Client: What chemical problem does this site on the thioesterase domain-containing protein pose for a binder?

Consultant: It mixes greasy and polar surfaces. Hydrophobic side chains from a helix and nearby loops lie beside a strand bearing acidic groups, with basic residues near the N-terminus. A binder has to cover the nonpolar parts while accommodating the charges around them. Every structure and binding effect we discuss is inferred by computation, not observed.

Client: The target sequence is: MLDKINERAAGTFQDEVGIKIIEVDQGWAAGELLVEKRHLSQGQHLHAGMFPALASTTAVAGNIFSYPGQHFVAVSMSTSYIRAVDEGEIVRAEAQARSKGKTASVWQVDCYNKDRKLLAVMTIDFRIL

The starting design, a 65-residue minibinder, is: SRREKIEEAAEFARRNGMSEEVFQRLYRLFGDDPDQVYGIVNFVLYFGLEDISDDDLERLVRRRR

Modelled complex:
């Protein structure tokens, strides 16, 4: 089931980095990343760019569910980093729509480790075309 | 209205090649919430998930309501 979502993504960025979508709803999505060596910076922590990559993928899935039949593009993203993450950890992203308008949506994505400690907070704006 | 949203979802499904059998399955699972029906129809079409099991569909869609 969830593997089929990721199979459709074969050869794409999210497939290559290992981002998985695990839950969706109106105004909601959850995604997951198992941190592997290929995701690390030279400092041996999860590369900071992986948080916005996971967040973007997760929020897009939620926006697809929330705006059926409509095209959209991401137009801005901001990231606040809170806690480093090591190889072997699983990062859970929880995307929540904070505003769902006719021409724009605004999403907040919070990333957690298995102990529910906050790792990063992001916002992503979509323009609905 | 509830009825209008379900009919919109049904028309969208038909226009985009979803079989009546698949649509009725999604409606059976999620029909209590018309917005979920429309959203899951779009999600299934977008990701090509017509063959997904009922159990996997129910786990995918958050059940807060």
């Amino acid at each position: 089931m969830l593997d089929k979502i990721n199979e459709r993504a074969a050869g794409t960025f999210q497939d290559e980095v290992g981002i998985k979508i695990i839950e969706v709803d109106q105004g909601w999505a959850a995604g997951e990343l198992l941190v592997e060596k290929r995701h690390l910076s030279q400092g041996q922590h999860l590369h900071a760019g992986m948080f916005p990559a996971l967040a973007s993928t997760t929020a897009v899935a939620g926006n697809i569910f929330s705006y059926p039949g409509q095209h959209f593009v991401a137009v801005s993203m901001s990231t606040s980093y809170i806690r480093a993450v090591d190889e072997g950890e699983i990062v859970r992203a929880e995307a929540q729509a904070r505003s769902k308008g006719k021409t724009a949506s605004v999403w907040q994505v919070d990333c957690y480790n298995k102990d529910r400690k906050l790792l990063a907070v992001m916002t992503i704006d979509f323009r609905i075309l | 209205s509830r009825r209008e949203k379900i009919e919109e979802a049904a028309e969208f499904a038909r226009r985009n090649g979803m079989s009546e059998e698949v649509f009725q399955r999604l409606y059976r699972l999620f029909g209590d919430d018309p917005d979920q029906v429309y959203g899951i129809v779009n999600f299934v079409l977008y990701f090509g998930l017509e063959d997904i099991s009922d159990d996997d569909l129910e786990r995918l869609v958050r059940r807060r309501r």

How do they fit together?

Consultant: In the model, the binder's third helix lies across target I64, F65 and P68, with binder F43 reaching target I5, V24, A61 and F65. The binder's fourth helix and tail run past the target's N-terminus and strand, where binder L60 and R62 form backbone hydrogen bonds with target V24. Mutations always refer to the binder, and each variant is compared with the template, the best design so far.

Client: What does F12→M/R65→K do, in the first helix and at the tail's tip?

Consultant: The pair is predicted to be harmless, with no gain either. F12 rests against target G69, which methionine only grazes, and lysine does not maintain R65's salt bridge to target D25. Both contacts appear dispensable. The starting design remains the template.

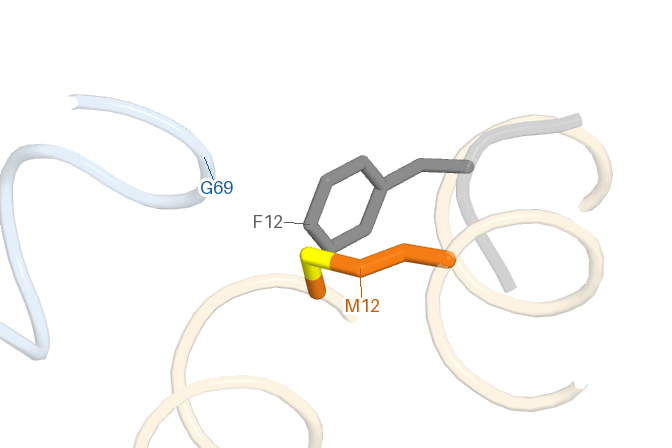
F12→M beside target G69, with the old side chain in gray, the new one in orange and target residues in blue. Throughout, dashed lines are the polar contacts of just the one model drawn; the discussion ignores those that don't recur across predictions.

Client: What about R62→E, in the tail?

Consultant: That is a poorer predicted binder. Besides its backbone bond to target V24, R62 lies against target D25 and W28. The variant has no reliable docked arrangement, but glutamate near the target's acidic E23 and D25 could be repelled. We keep the template.

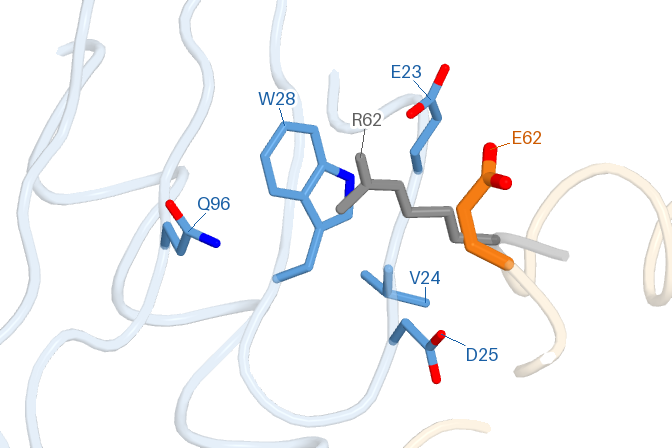
R62→E with target E23, V24, D25 and W28.

Client: And R65→N, at the last residue?

Consultant: It is expected to neither help nor hurt, so it is left out. Asparagine gives up the salt bridge to target D25 and finds no lasting partner. As with lysine, the loss seems cheap, perhaps because an exposed ion pair on a mobile terminus contributes little.

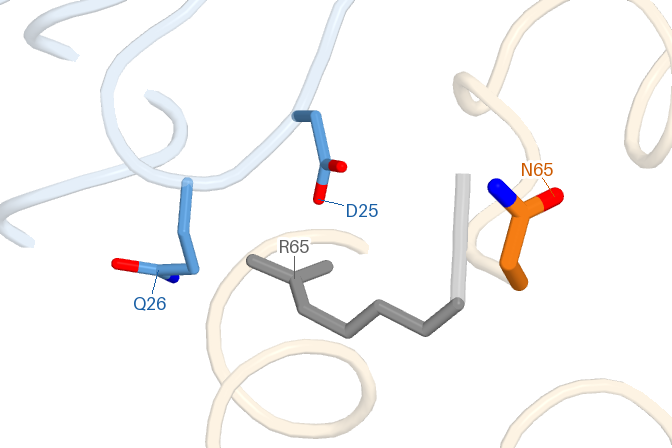
R65→N near target D25 and Q26.

Client: How does R62→P fare?

Consultant: It is expected to enhance affinity, and this variant becomes the template. Proline has no backbone NH to donate, and the hydrogen bond to target V24 disappears. The residue now rests against target E23 instead of D25 and W28. Its ring may steady the tail without bringing glutamate's negative charge to the acidic strand.

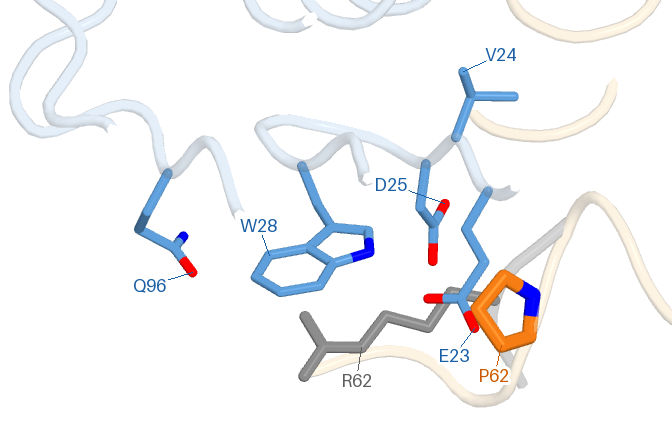
R62→P with target E23, V24, D25 and W28.

Client: What happens next door, with R63→K/R64→Q?

Consultant: Predicted binding is essentially unchanged, as is the template. R63 only brushes target D25, and R64 brushes target D25 and Q26. Neither replacement holds a contact, so there is probably little to lose here.

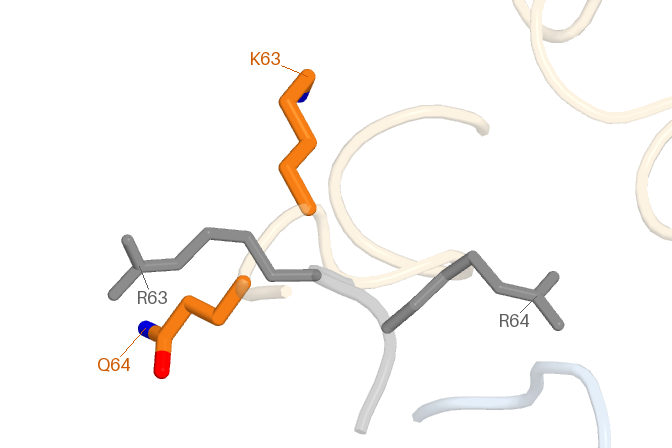
R63→K/R64→Q, with the old binder laid onto the new pose and no target residue close enough to be drawn.

Client: What about Y38→I/I40→M, in the third helix?

Consultant: Together they are predicted to be harmless, but bring no advantage and are not kept. Isoleucine still meets target P68, and methionine still meets target F65. Elsewhere, binder F12 gains contact with target P68 and binder P62 with target W28, while binder Q36 and V61 leave target F65 and binder Y46 loses its backbone bond to target R8. Both replacements are hydrophobic, which may be why the interface can adjust.

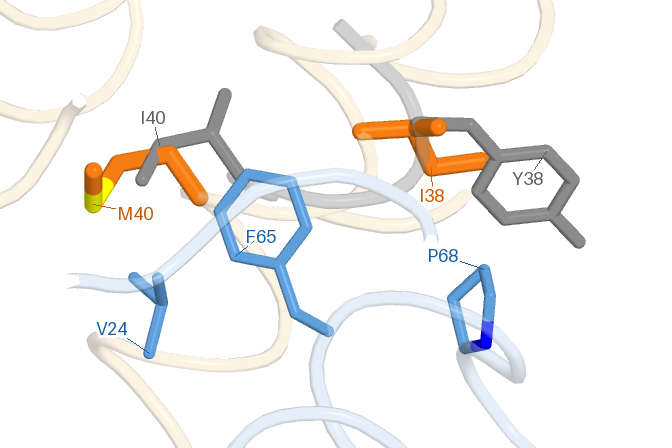
Y38→I/I40→M with target V24, F65 and P68.

Client: And D56→E, in the fourth helix?

Consultant: On this template it is expected to hurt, and we keep aspartate. D56 rests against target M1 and hydrogen-bonds to its backbone. Glutamate has the same charge and an extra methylene, which might disturb that geometry, but the variant's placement is too uncertain to establish a cause.

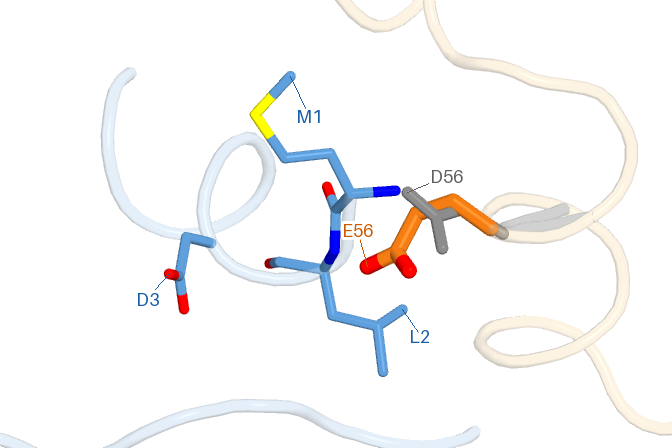
D56→E near target M1, L2 and D3, with the variant laid onto the earlier design's pose.

Client: What does Y38→H do?

Consultant: It gives a better predicted binder and joins the template. Histidine lies against target P68, as tyrosine does. A flat ring is a reasonable partner for proline, but isoleucine also makes this contact, so the contacts do not explain histidine's advantage.

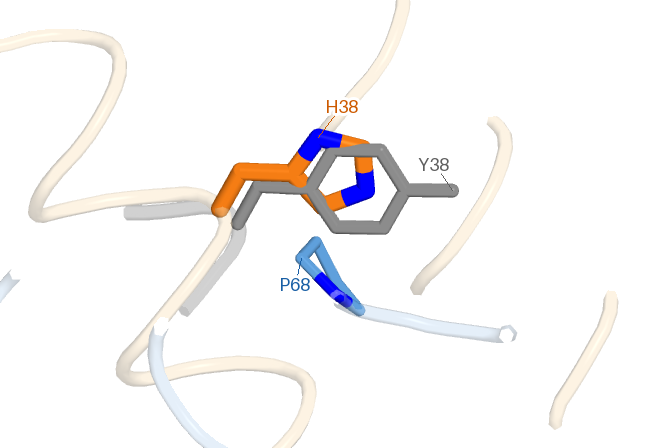
Y38→H beside target P68.

Client: How about L49→I/V61→R, in the loops flanking the fourth helix?

Consultant: That combination is expected to reduce affinity sharply, and it is dropped. In the template, L49 lies on target K4 and I5, and V61 on target F65. The variant finds no convincing position on the target. Isoleucine branches closer to the backbone than leucine, and arginine brings charge to a nonpolar contact. Either or both could be responsible.

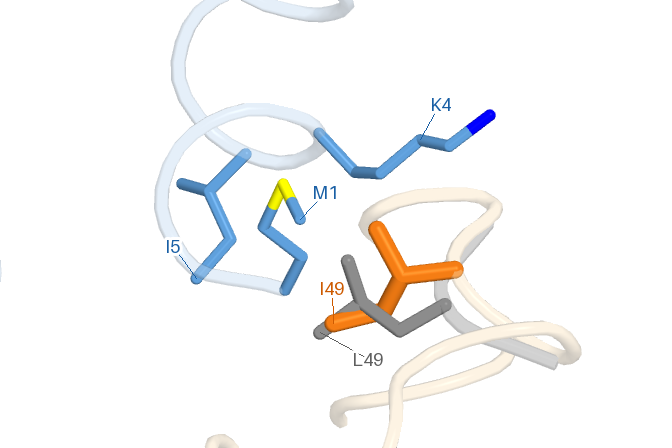
L49→I with target M1, K4 and I5.

Client: And I40→K, in the third helix?

Consultant: This is predicted to be very harmful, so isoleucine stays. I40 covers part of target F65, and with lysine there is no dependable model of the complex. Since methionine is tolerated in the earlier pair, charge is a likelier problem than length: burying an ammonium group means stripping away its water.

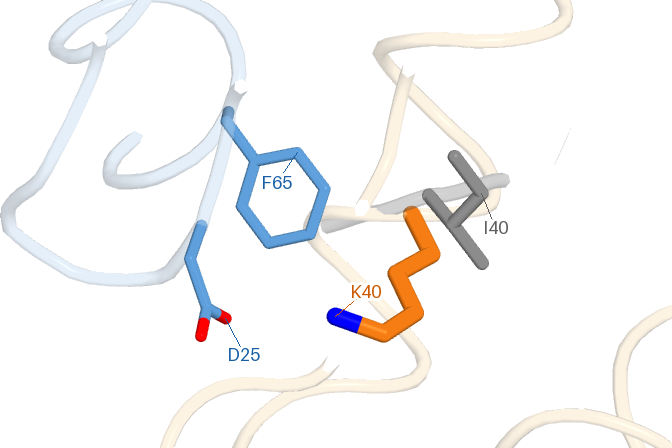
I40→K near target D25 and F65, with the variant laid onto the earlier design's pose.

Client: What about Q36→R, a turn earlier in that helix?

Consultant: Arginine is expected to help here, and it is carried forward. Q36 hydrogen-bonds to target D25 and touches target F65. R36 turns that hydrogen bond into a salt bridge, and another appears between binder D51 and target K4. Unlike position 40, this position has an established acidic partner. A helix may also hold the ion pair more steadily than the tail does.

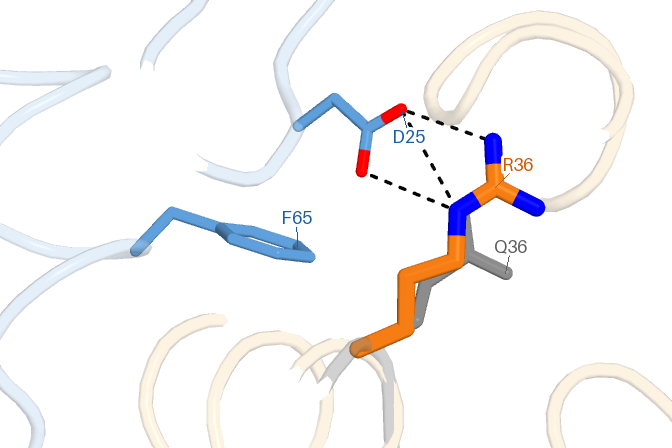
Q36→R with target D25 and F65.

Client: What comes of F43→M/F47→L, further along the helix?

Consultant: The result is a far poorer predicted binder, and the template stands. F43 fits among target I5, V24, A61 and F65, while F47 meets target I5, R8 and I64. With both rings gone, the binder cannot be placed with confidence. The replacements are still hydrophobic, which suggests that size and shape matter too, though this pair cannot apportion the loss.

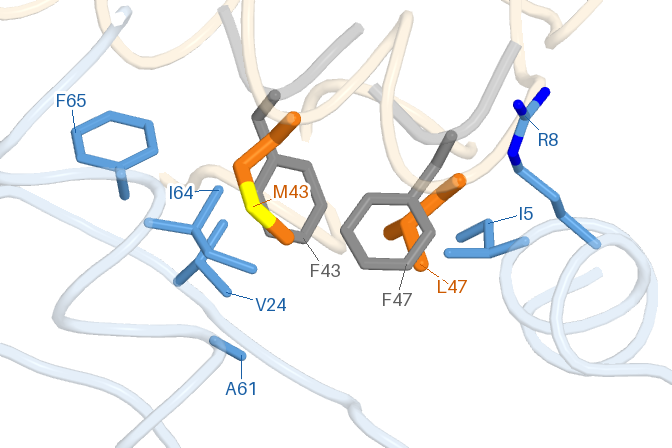
F43→M/F47→L with target I5, R8, V24, A61, I64 and F65.

Client: And F47→L alone?

Consultant: It is expected to hurt badly and is not kept. Leucine touches target R8 and bonds to it through the backbone, but loses target I5 and I64. Binder F43 also leaves target I5 and picks up I64. New contacts from binder I52 to target I5 and binder R65 to target W28 apparently do not compensate. The ring at 47 may help seat its neighbors, and this mutation could account for the previous result by itself.

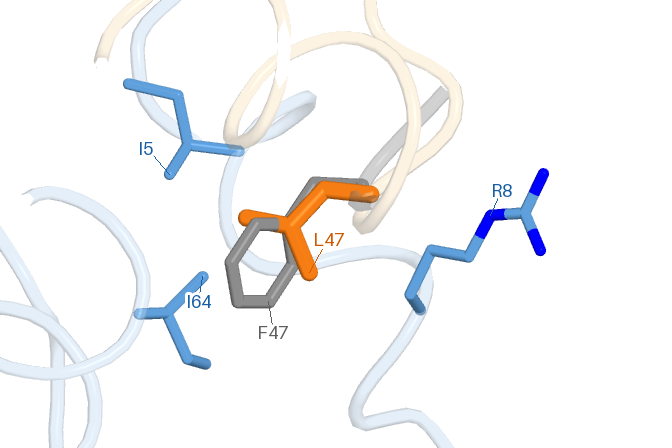
F47→L with target I5, R8 and I64.

Client: What does L49→F do, in the loop after that helix?

Consultant: A large drop in affinity is predicted, so leucine stays. Phenylalanine keeps the contacts with target K4 and I5, but binder F43 loses touch with target I5. The bulkier ring may disturb the surrounding fit. The earlier pair containing isoleucine is consistent with a preference for leucine's shape, without proving it.

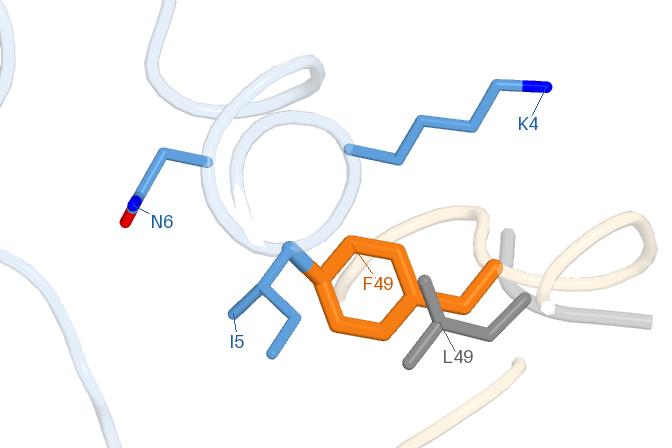
L49→F with target K4, I5 and N6.

Client: How about F12→L/F47→Y?

Consultant: This variant is a better predicted binder, and both mutations enter the template. L12 touches target P68 as well as G69. Y47 trades phenylalanine's closer contacts for glancing ones with target R8, Q14 and A61. Meanwhile, binder N42 gains a hydrogen bond to the backbone of target G69, and binder F43 reaches target I64. Tyrosine retains the ring that leucine lacks at 47, which may matter more than its direct contacts, but neither mutation can be credited alone.

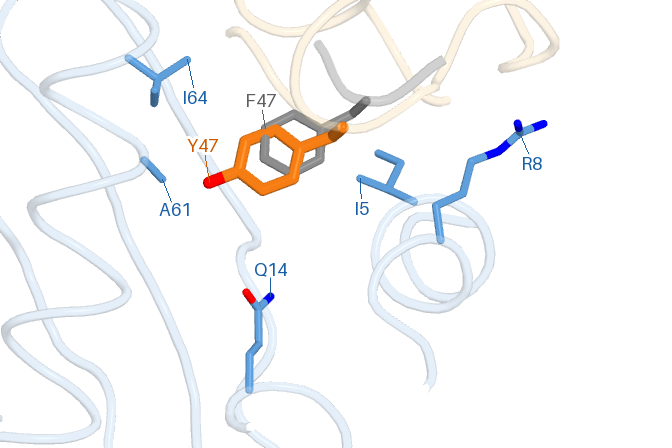
F47→Y with target I5, R8, Q14, A61 and I64.

Client: And G48→P/I52→K, in the loop between the third and fourth helices?

Consultant: They are predicted to be severely harmful, and both are left out. G48 only skims target R8, and I52 has no persistent target contact, yet the variant yields no trustworthy complex. The cause may lie within the binder: proline cannot adopt many of glycine's backbone angles, and lysine could disrupt hydrophobic packing.

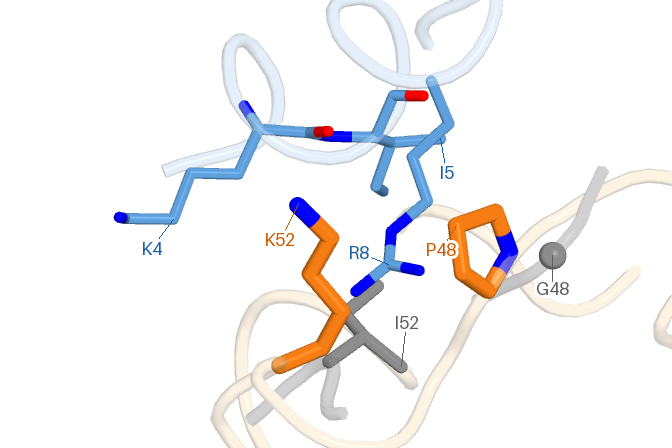
G48→P/I52→K near target K4, I5 and R8, with the variant laid onto the earlier design's pose.

Client: What about K5→T/D56→E, in the first and fourth helices?

Consultant: Together they are expected to enhance affinity, and both are kept. Binder position 5 makes no sustained target contact before or after. E56 loses aspartate's backbone bond and packing with target M1, and just brushes target M1 and K4. The contacts do not explain the gain. D56→E alone is predicted to hurt an earlier template, so the difference could come from threonine or from the mutations adopted since.

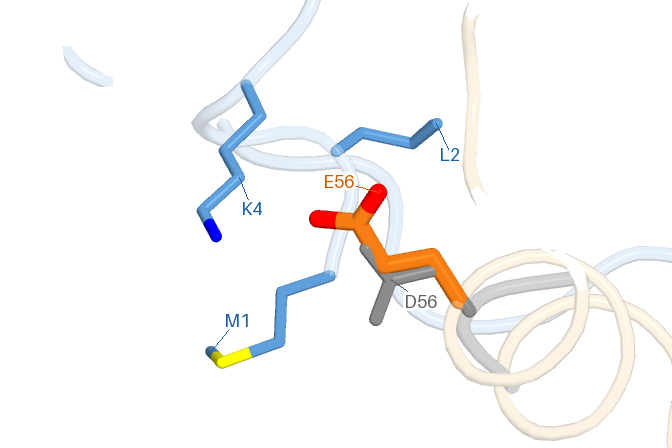
D56→E with target M1, L2 and K4.

Client: Which design is best overall?

Consultant: That last variant, a far better predicted binder than the start, with a confidently modelled interface. It carries K5→T/F12→L/Q36→R/Y38→H/F47→Y/D56→E/R62→P.

Its sequence is: SRRETIEEAAELARRNGMSEEVFQRLYRLFGDDPDRVHGIVNFVLYYGLEDISDDELERLVPRRR

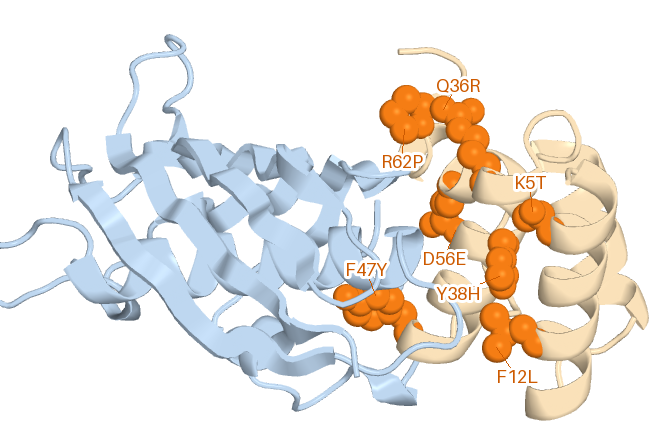
The final complex, with the target in pale blue, the binder in pale orange and the side chains that differ from the start as orange spheres.

Client: So what does this target want from a binder?

Consultant: The predictions favor a closely fitted hydrophobic center. Binder F43 covers target V24, A61 and F65, with nonpolar side chains at 40 and 61 also on target F65, binder Y46 on target I64, and leucine at 49 on target I5. Binder L60 lies against target L2, E23 and V24 and pairs with the V24 backbone. Position 47 does best with an aromatic ring.

Around that center, they favor arginine at 36 for target D25, histidine at 38 for target P68, and proline at 62 beside target E23. Binder N42 bonds to the backbone of target I64 and G69, and binder D35 bonds through its backbone to target Q26, though neither is varied here. The last three binder residues appear tolerant, and the choice at 56 depends on context.

The predictions argue against lysine at 40, glutamate at 62, leucine at 47 and phenylalanine at 49. They also disfavor the pairs L49→I/V61→R and G48→P/I52→K, so preserve the hydrophobic fit and the loop that probably supports it.